# Designing a minibinder against a DUF6973 protein

The target is a DUF6973 domain-containing protein from Mycobacteriaceae.

Target sequence: MSSRSGGRERLNQILAQYQVRDDPGGTVRRAEVGAEELTQTEMQMLLADAARIPEIRDIRDRASAEAVRRFPPPDGRQVDNETDAFRHTYGSALLTRSFGPDWASRFTSAHEGNPDNNRASRAMDLYNNEIGRSIALAHPDASPEAISDLAADAVLNGEAVVVGPDGVSLRWSASGNEV

Starting minibinder sequence: GPKTDRELLEDVLRLIIFDGLTDEELIEEVEEALRKVKDPFLRKVLEDIYRDFRIKLAAQRRAAQ

Predicted structure:
């Protein structure tokens, strides 16, 4: 049985295993117009490693642009689908390439502590972040372009996870596109 | 009351990570924070961020001619 076709039981294990608690400090909020939120743990990590911030921003921008390019989102929606799976896989791989797997794991997991995350989306993101770290570790000399190809292969080969249409269960990436 | 130096830095980091500001607009926000932040350690953080964004912007301008 190939790793691409794993059974429903494995998806249920991923859903149960790939979780983090809500950040006990919640998110950092501005007094003005609402914007995307950092968890308090994310903020602490950024403050501790502030020299990394311009590169973190570049990685986020690169991952977002590449995700849209390689997996154009249906109706522009970039949440819980293959676009989102690629963005997390690729972004996590680039973070690992730049900062090592321990820092990348802590930072991306801290991001998922946002109390507004639902359980399925959180598991999807954490699992796909782990795939990204694995790609970077297996290919320590790979260029960002080569990592993009490897991340795209993972998504296309059904190795990543996405949230299914019910919003609460997982499915393997690229498995429901036939419908 | 007035924001603490930590809160001023947190505002800038939130803008850097999540806002859709250009690098030029972010540099202006960092400059404003540097006018207010007094804590030497937090000033060093902001100065390093400022330097790195200025380097990035200069490289972008050379590429654009």
């Amino acid at each position: 049985m190939s790793s691409r076709s794993g059974g429903r039981e494995r998806l249920n294990q991923i859903l149960a295993q790939y979780q983090v608690r809500d950040d006990p400090g919640g998110t950092v909020r501005r007094a003005e117009v609402g914007a995307e939120e950092l968890t308090q743990t994310e903020m602490q990590m950024l403050l501790a490693d502030a020299a990394r911030i311009p590169e973190i921003r570049d990685i986020r921008d690169r991952a977002s642009a590449e995700a849209v390019r390689r997996f154009p989102p249906p109706d522009g929606r970039q949440v819980d689908n293959e676009t989102d799976a690629f963005r997390h896989t690729y972004g996590s791989a680039l973070l690992t390439r730049s900062f090592g797997p321990d820092w990348a794991s802590r930072f991306t997991s801290a991001h998922e502590g946002n109390p507004d995350n639902n359980r399925a989306s959180r598991a999807m993101d954490l699992y796909n972040n782990e795939i990204g770290r694995s790609i970077a570790l297996a290919h320590p000399d790979a260029s960002p372009e080569a990592i993009s190809d490897l991340a795209a292969d993972a998504v296309l080969n059904g190795e990543a996870v996405v949230v299914g249409p019910d919003g609460v269960s997982l499915r393997w990436s690229a498995s429901g596109n036939e419908v | 009351g007035p924001k603490t130096d930590r809160e001023l830095l947190e505002d800038v980091l939130r803008l850097i990570i999540f806002d859709g500001l250009t690098d030029e607009e972010l540099i202006e926000e960092v400059e404003e924070a540097l006018r207010k932040v007094k804590d030497p350690f937090l000033r060093k953080v902001l100065e390093d961020i400022y330097r790195d964004f200025r380097i990035k912007l200069a490289a972008q301008r050379r590429a654009a001619q």

All structures and effects described here come from computation, not from experiment.

## Around target R57 and its hydrophobic neighbors

The first trial, L26Y in the binder's second helix, is predicted to bind far worse than the starting design. The leucine rests against target R57, whose long side chain offers a nonpolar surface below its charged tip. Tyrosine may be too bulky for that space, though the variant cannot be placed reliably enough to tell. The starting sequence remains the working design.

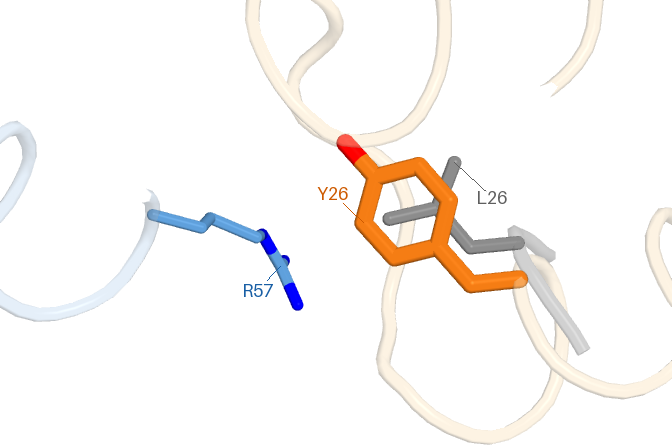
L26Y beside target R57, with the old side chain in gray, the new one in orange and the target in blue. Throughout, dashed lines are the polar contacts of just the one model drawn; only those that persist from model to model count as bonds in the text.

I17L, in the binder's first helix, performs about the same in silico. Isoleucine touches target L46 and R60, while leucine touches target L38 and L46. Either shape seems to suit this largely hydrophobic spot, and the working design is unchanged.

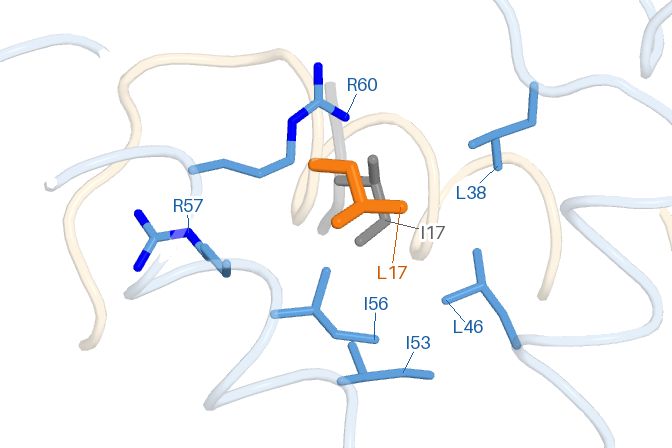
I17L among target L38, L46, R57 and R60.

Next comes L13R+D19Y, which is predicted to destabilize the complex severely. Binder L13 sits against target M43, L47 and I53, whereas D19, in the binder loop after the first helix, only grazes target R57. The variant has no dependable bound model. Pushing a charge into a hydrophobic patch is a plausible cause, but the two substitutions are not tested separately. Both are dropped.

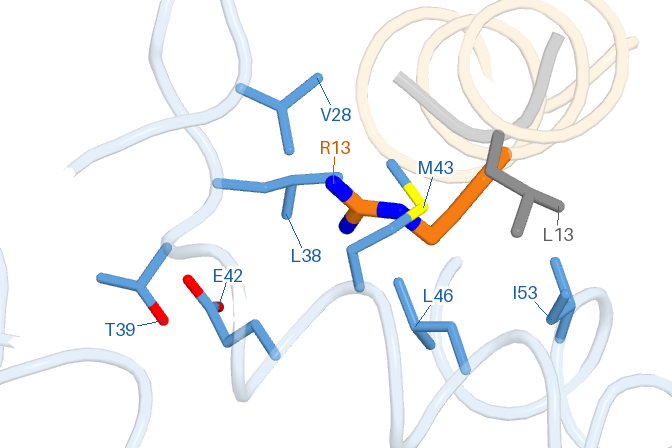
L13R, laid onto the earlier design's pose, near target L38, M43, L46 and I53.

## The flanks of the interface

K56I, in the binder's third helix, underperforms the working design in silico and is set aside. The lysine lies near the similarly charged target R57 but forms a salt bridge with target D58. Isoleucine's contacts are uncertain, although it cannot make that bridge, which suggests the attraction is worth more than the repulsion costs.

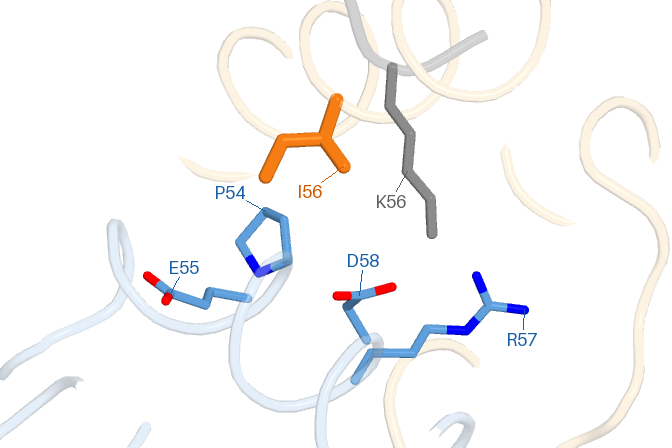
K56I with target P54, E55, R57 and D58.

With R14A in its first helix, the binder is predicted to bind about as well as before. Arginine presses against target R30, putting positive charges close together, while alanine just brushes target R30, V33 and L38. Relief from repulsion may be offset by lost packing, and the substitution is not adopted.

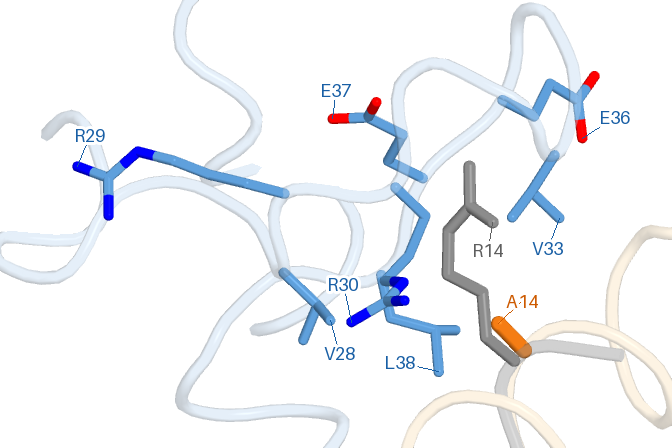
R14A facing target loop residues including R30, V33 and L38.

E10V+I49M is predicted to bind worse. In the working design, E10 on the first helix leans on target M43, and I49 on the third meets target I53. With no trustworthy placement for the variant, the contacts cannot say which change does the harm. Neither is kept.

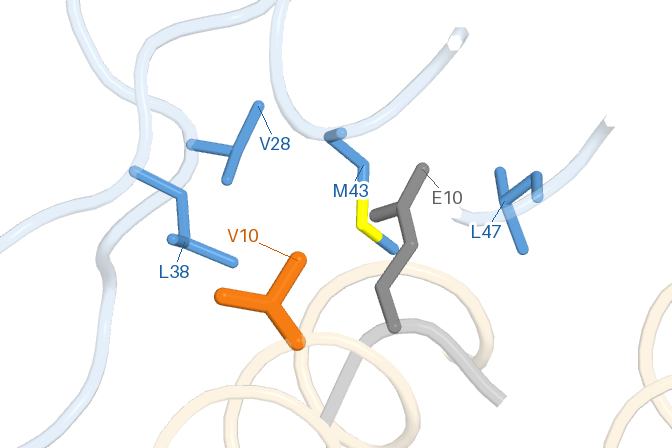
E10V near target V28, L38, M43 and L47.

The pair F18P+K56T underperforms by a wide margin in silico and is discarded. Binder F18 lies along target loop residues E36, E37 and L38, and binder K56 pairs with target D58. The new arrangement is unclear, but either change could be costly: proline removes the aromatic ring and may distort the end of the first helix, while threonine gives up the charge.

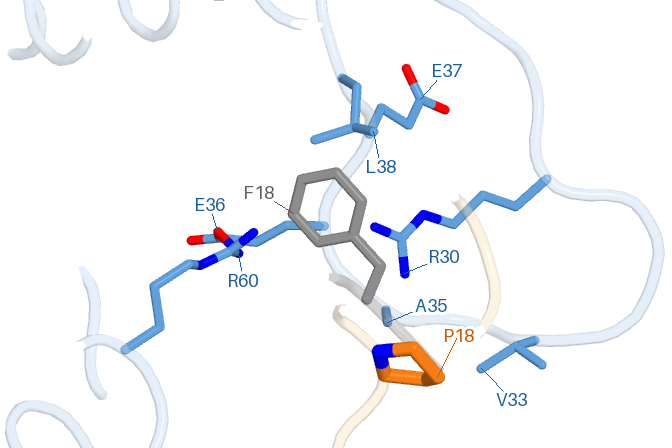
F18P beside target V33, E36, E37, L38 and R60.

L9F+D11S, both in the first helix, is predicted to destabilize the complex. Binder L9 contacts target L47, and binder D11 only just reaches target R30. The ring might crowd its neighbor, or serine might forfeit a weak charge attraction, but the bound model is too uncertain to decide. The working design is still the starting sequence.

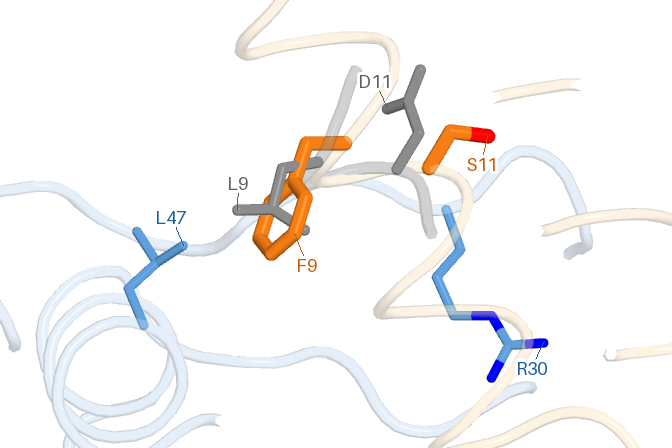
L9F+D11S with target R30 and L47.

## The binding face of the first helix

L13I is predicted to bind far better and becomes the working design. Isoleucine keeps leucine's contacts with target M43, L47 and I53 and adds target L46. Elsewhere, binder I49 reaches target A50 and binder D52 reaches target A51, while target R57 loses its salt bridge to binder D23 and its contact with binder F53. Since the two side chains are the same size, the likely explanation is shape: branching nearer the backbone seems to fit this hydrophobic patch more snugly.

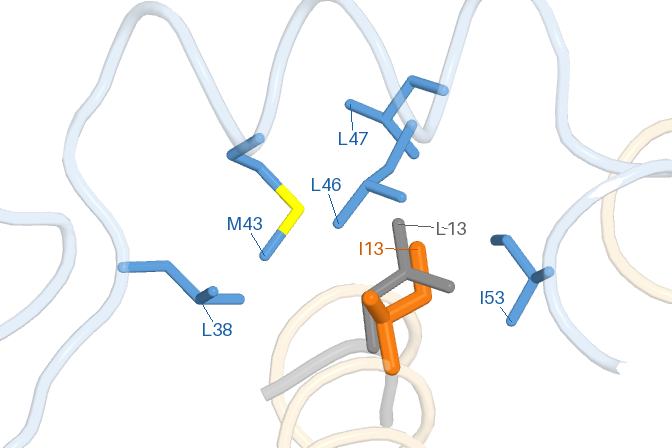
L13I against target L38, M43, L46, L47 and I53.

On that background, R14M+I17L outperforms in silico, and both substitutions are carried forward. In the working design's model, binder R14 forms a salt bridge with target E37 but also sits against the positive target R29. Methionine instead spreads across target V28, R29, R30 and L38. Binder L17 retains a backbone hydrogen bond to target R60 and adds packing against target L38 and R57.

The surroundings shift too. Target R30 gains a salt bridge to binder E10 and a backbone hydrogen bond with binder E7, though it also nears the positive binder K3. Binder I13 lets go of target L46, binder F18 leaves target E37, and binder I16 loses its backbone hydrogen bond to target R57. Because R14A and I17L were each neutral earlier, a long, uncharged side chain at position 14 is an appealing explanation, but no trial isolates it.

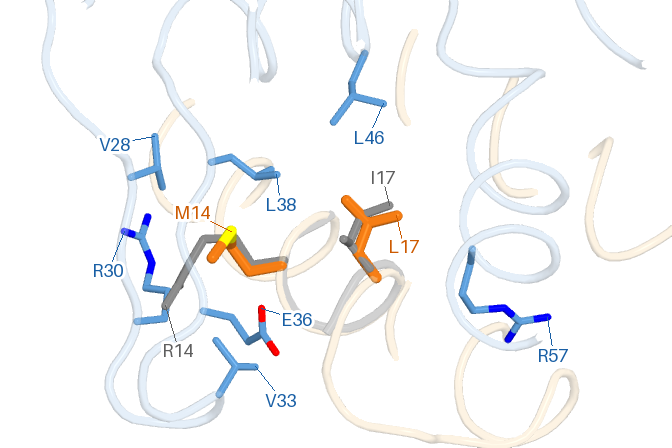
R14M+I17L with target V28, R30, L38, L46 and R57.

## Along the third helix

D52E is predicted to stabilize the complex greatly, and it joins the working design. Aspartate and glutamate both lie against target A51 and P54. Farther away, binder M14 picks up target V33, and the contact between binder F53 and target R57, which comes and goes between models, drops out. The extra methylene may allow more comfortable packing, but the contacts do not explain so large a gain.

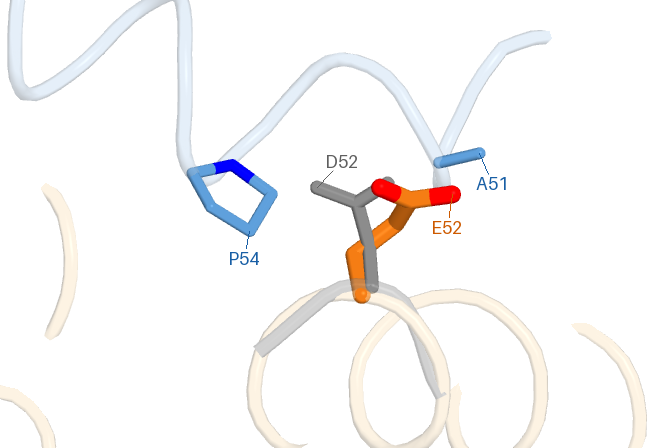
D52E next to target A51 and P54.

Reversing that charge with E52R leaves predicted binding about the same. Arginine touches target A51 and P54 just as glutamate does, and binder I16 regains its backbone hydrogen bond to target R57. Against these uncharged partners, side-chain length appears to matter more than the sign of the charge. Glutamate stays.

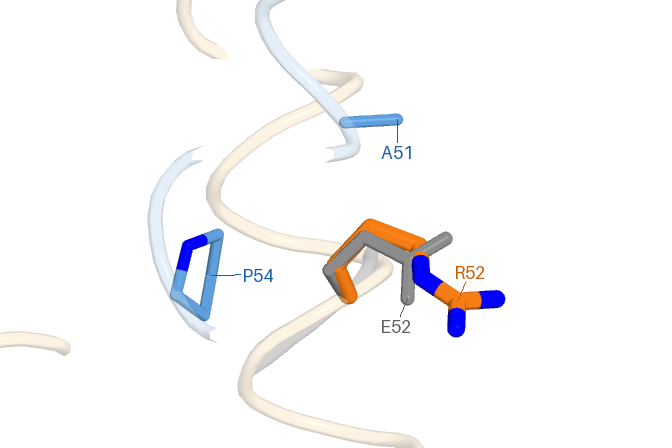
E52R next to target A51 and P54.

A63R, near the end of the third helix, makes no appreciable difference in silico. Neither side chain has a lasting contact with the target, which probably explains the indifference. The working design keeps alanine.

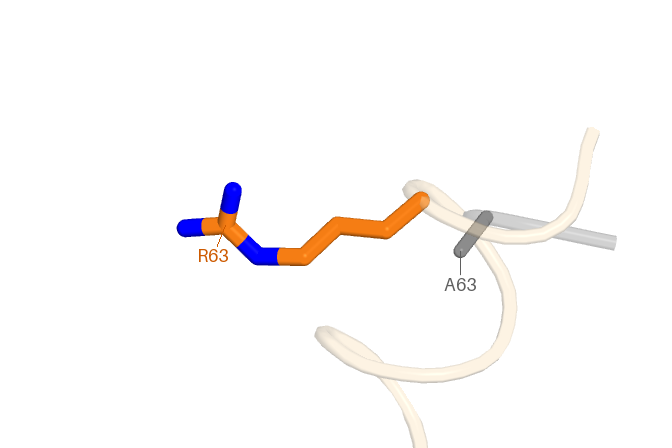
A63R, with no target residue close enough to be drawn.

## Beside target L47 and D58

L9K is predicted to bind far worse and is not retained. Lysine still touches target L47, as leucine does. Binder R6 gains a hydrogen bond to target Q40 and binder I13 gains packing with target L46 and L47, but binder M14 slips off target V33 and binder I16 stops packing against target R57. Those exchanges do not clearly account for the drop. One possibility is that a charge held against a hydrophobic surface pays heavily for its reduced access to water.

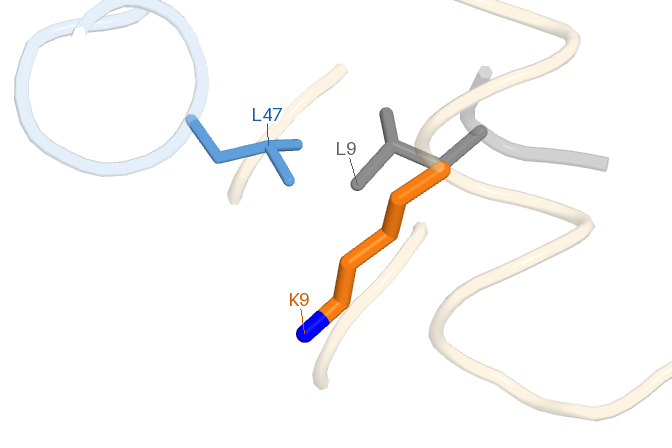
L9K beside target L47.

L9V+D23Y outperforms the working design in silico and replaces it. The smaller valine only skims target L47, and binder F41 now packs there. In the second helix, position 23 trades aspartate's salt bridge with target R57, present again in the preceding design, for a tyrosine that rests on target D58 and hydrogen-bonds to it. Binder I16 recovers its backbone hydrogen bond to target R57, binder D48 meets target A50, and binder K56 is no longer close to the charge of target R57. The benefit could come from either substitution or both.

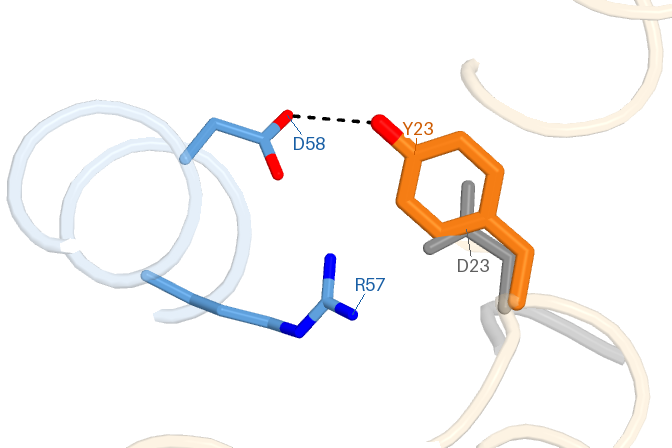
D23Y with target R57 and D58.

## The whole interface

The best design overall carries L9V+L13I+R14M+I17L+D23Y+D52E and is predicted to bind far better than the start, with a confidently modelled interface.

Final sequence: GPKTDRELVEDVIMLILFDGLTYEELIEEVEEALRKVKDPFLRKVLEDIYREFRIKLAAQRRAAQ

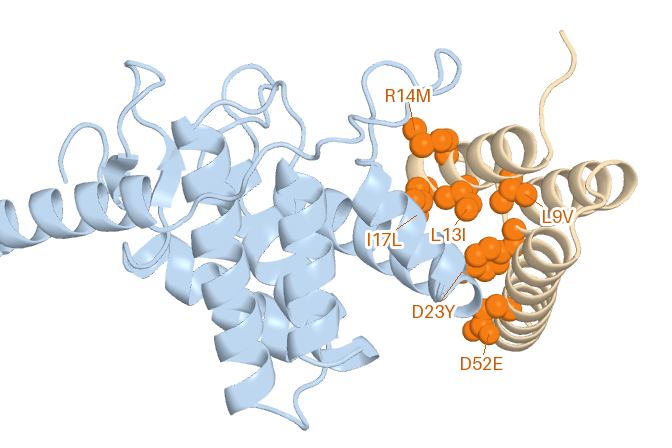
The final complex, with the target in pale blue, the binder in pale orange and side chains that differ from the start as orange spheres.

The predictions favor a binder whose first helix presents a well-fitted hydrophobic face. That means isoleucine at position 13 against target M43 and I53, with binder M14, L17 and F18 gathered around target L38 and its loop. Alongside them, binder E10 and D11 offer negative charges to target R30, while binder I16 and L26 pack against target R57.

On the third helix, the models prefer a side chain longer than aspartate at position 52, of either charge, over target P54. They also favor lysine at position 56, which pairs with target E55 and D58. Tyrosine at binder position 23 and valine at 9 are supported only as a pair.

The substitutions to avoid, by these predictions, are lysine at binder position 9, bulky tyrosine at 26 and those that remove the charge at 56. Arginine at 13, proline at 18, phenylalanine at 9 and E10V+I49M are also suspect, though the evidence against them comes only from paired changes.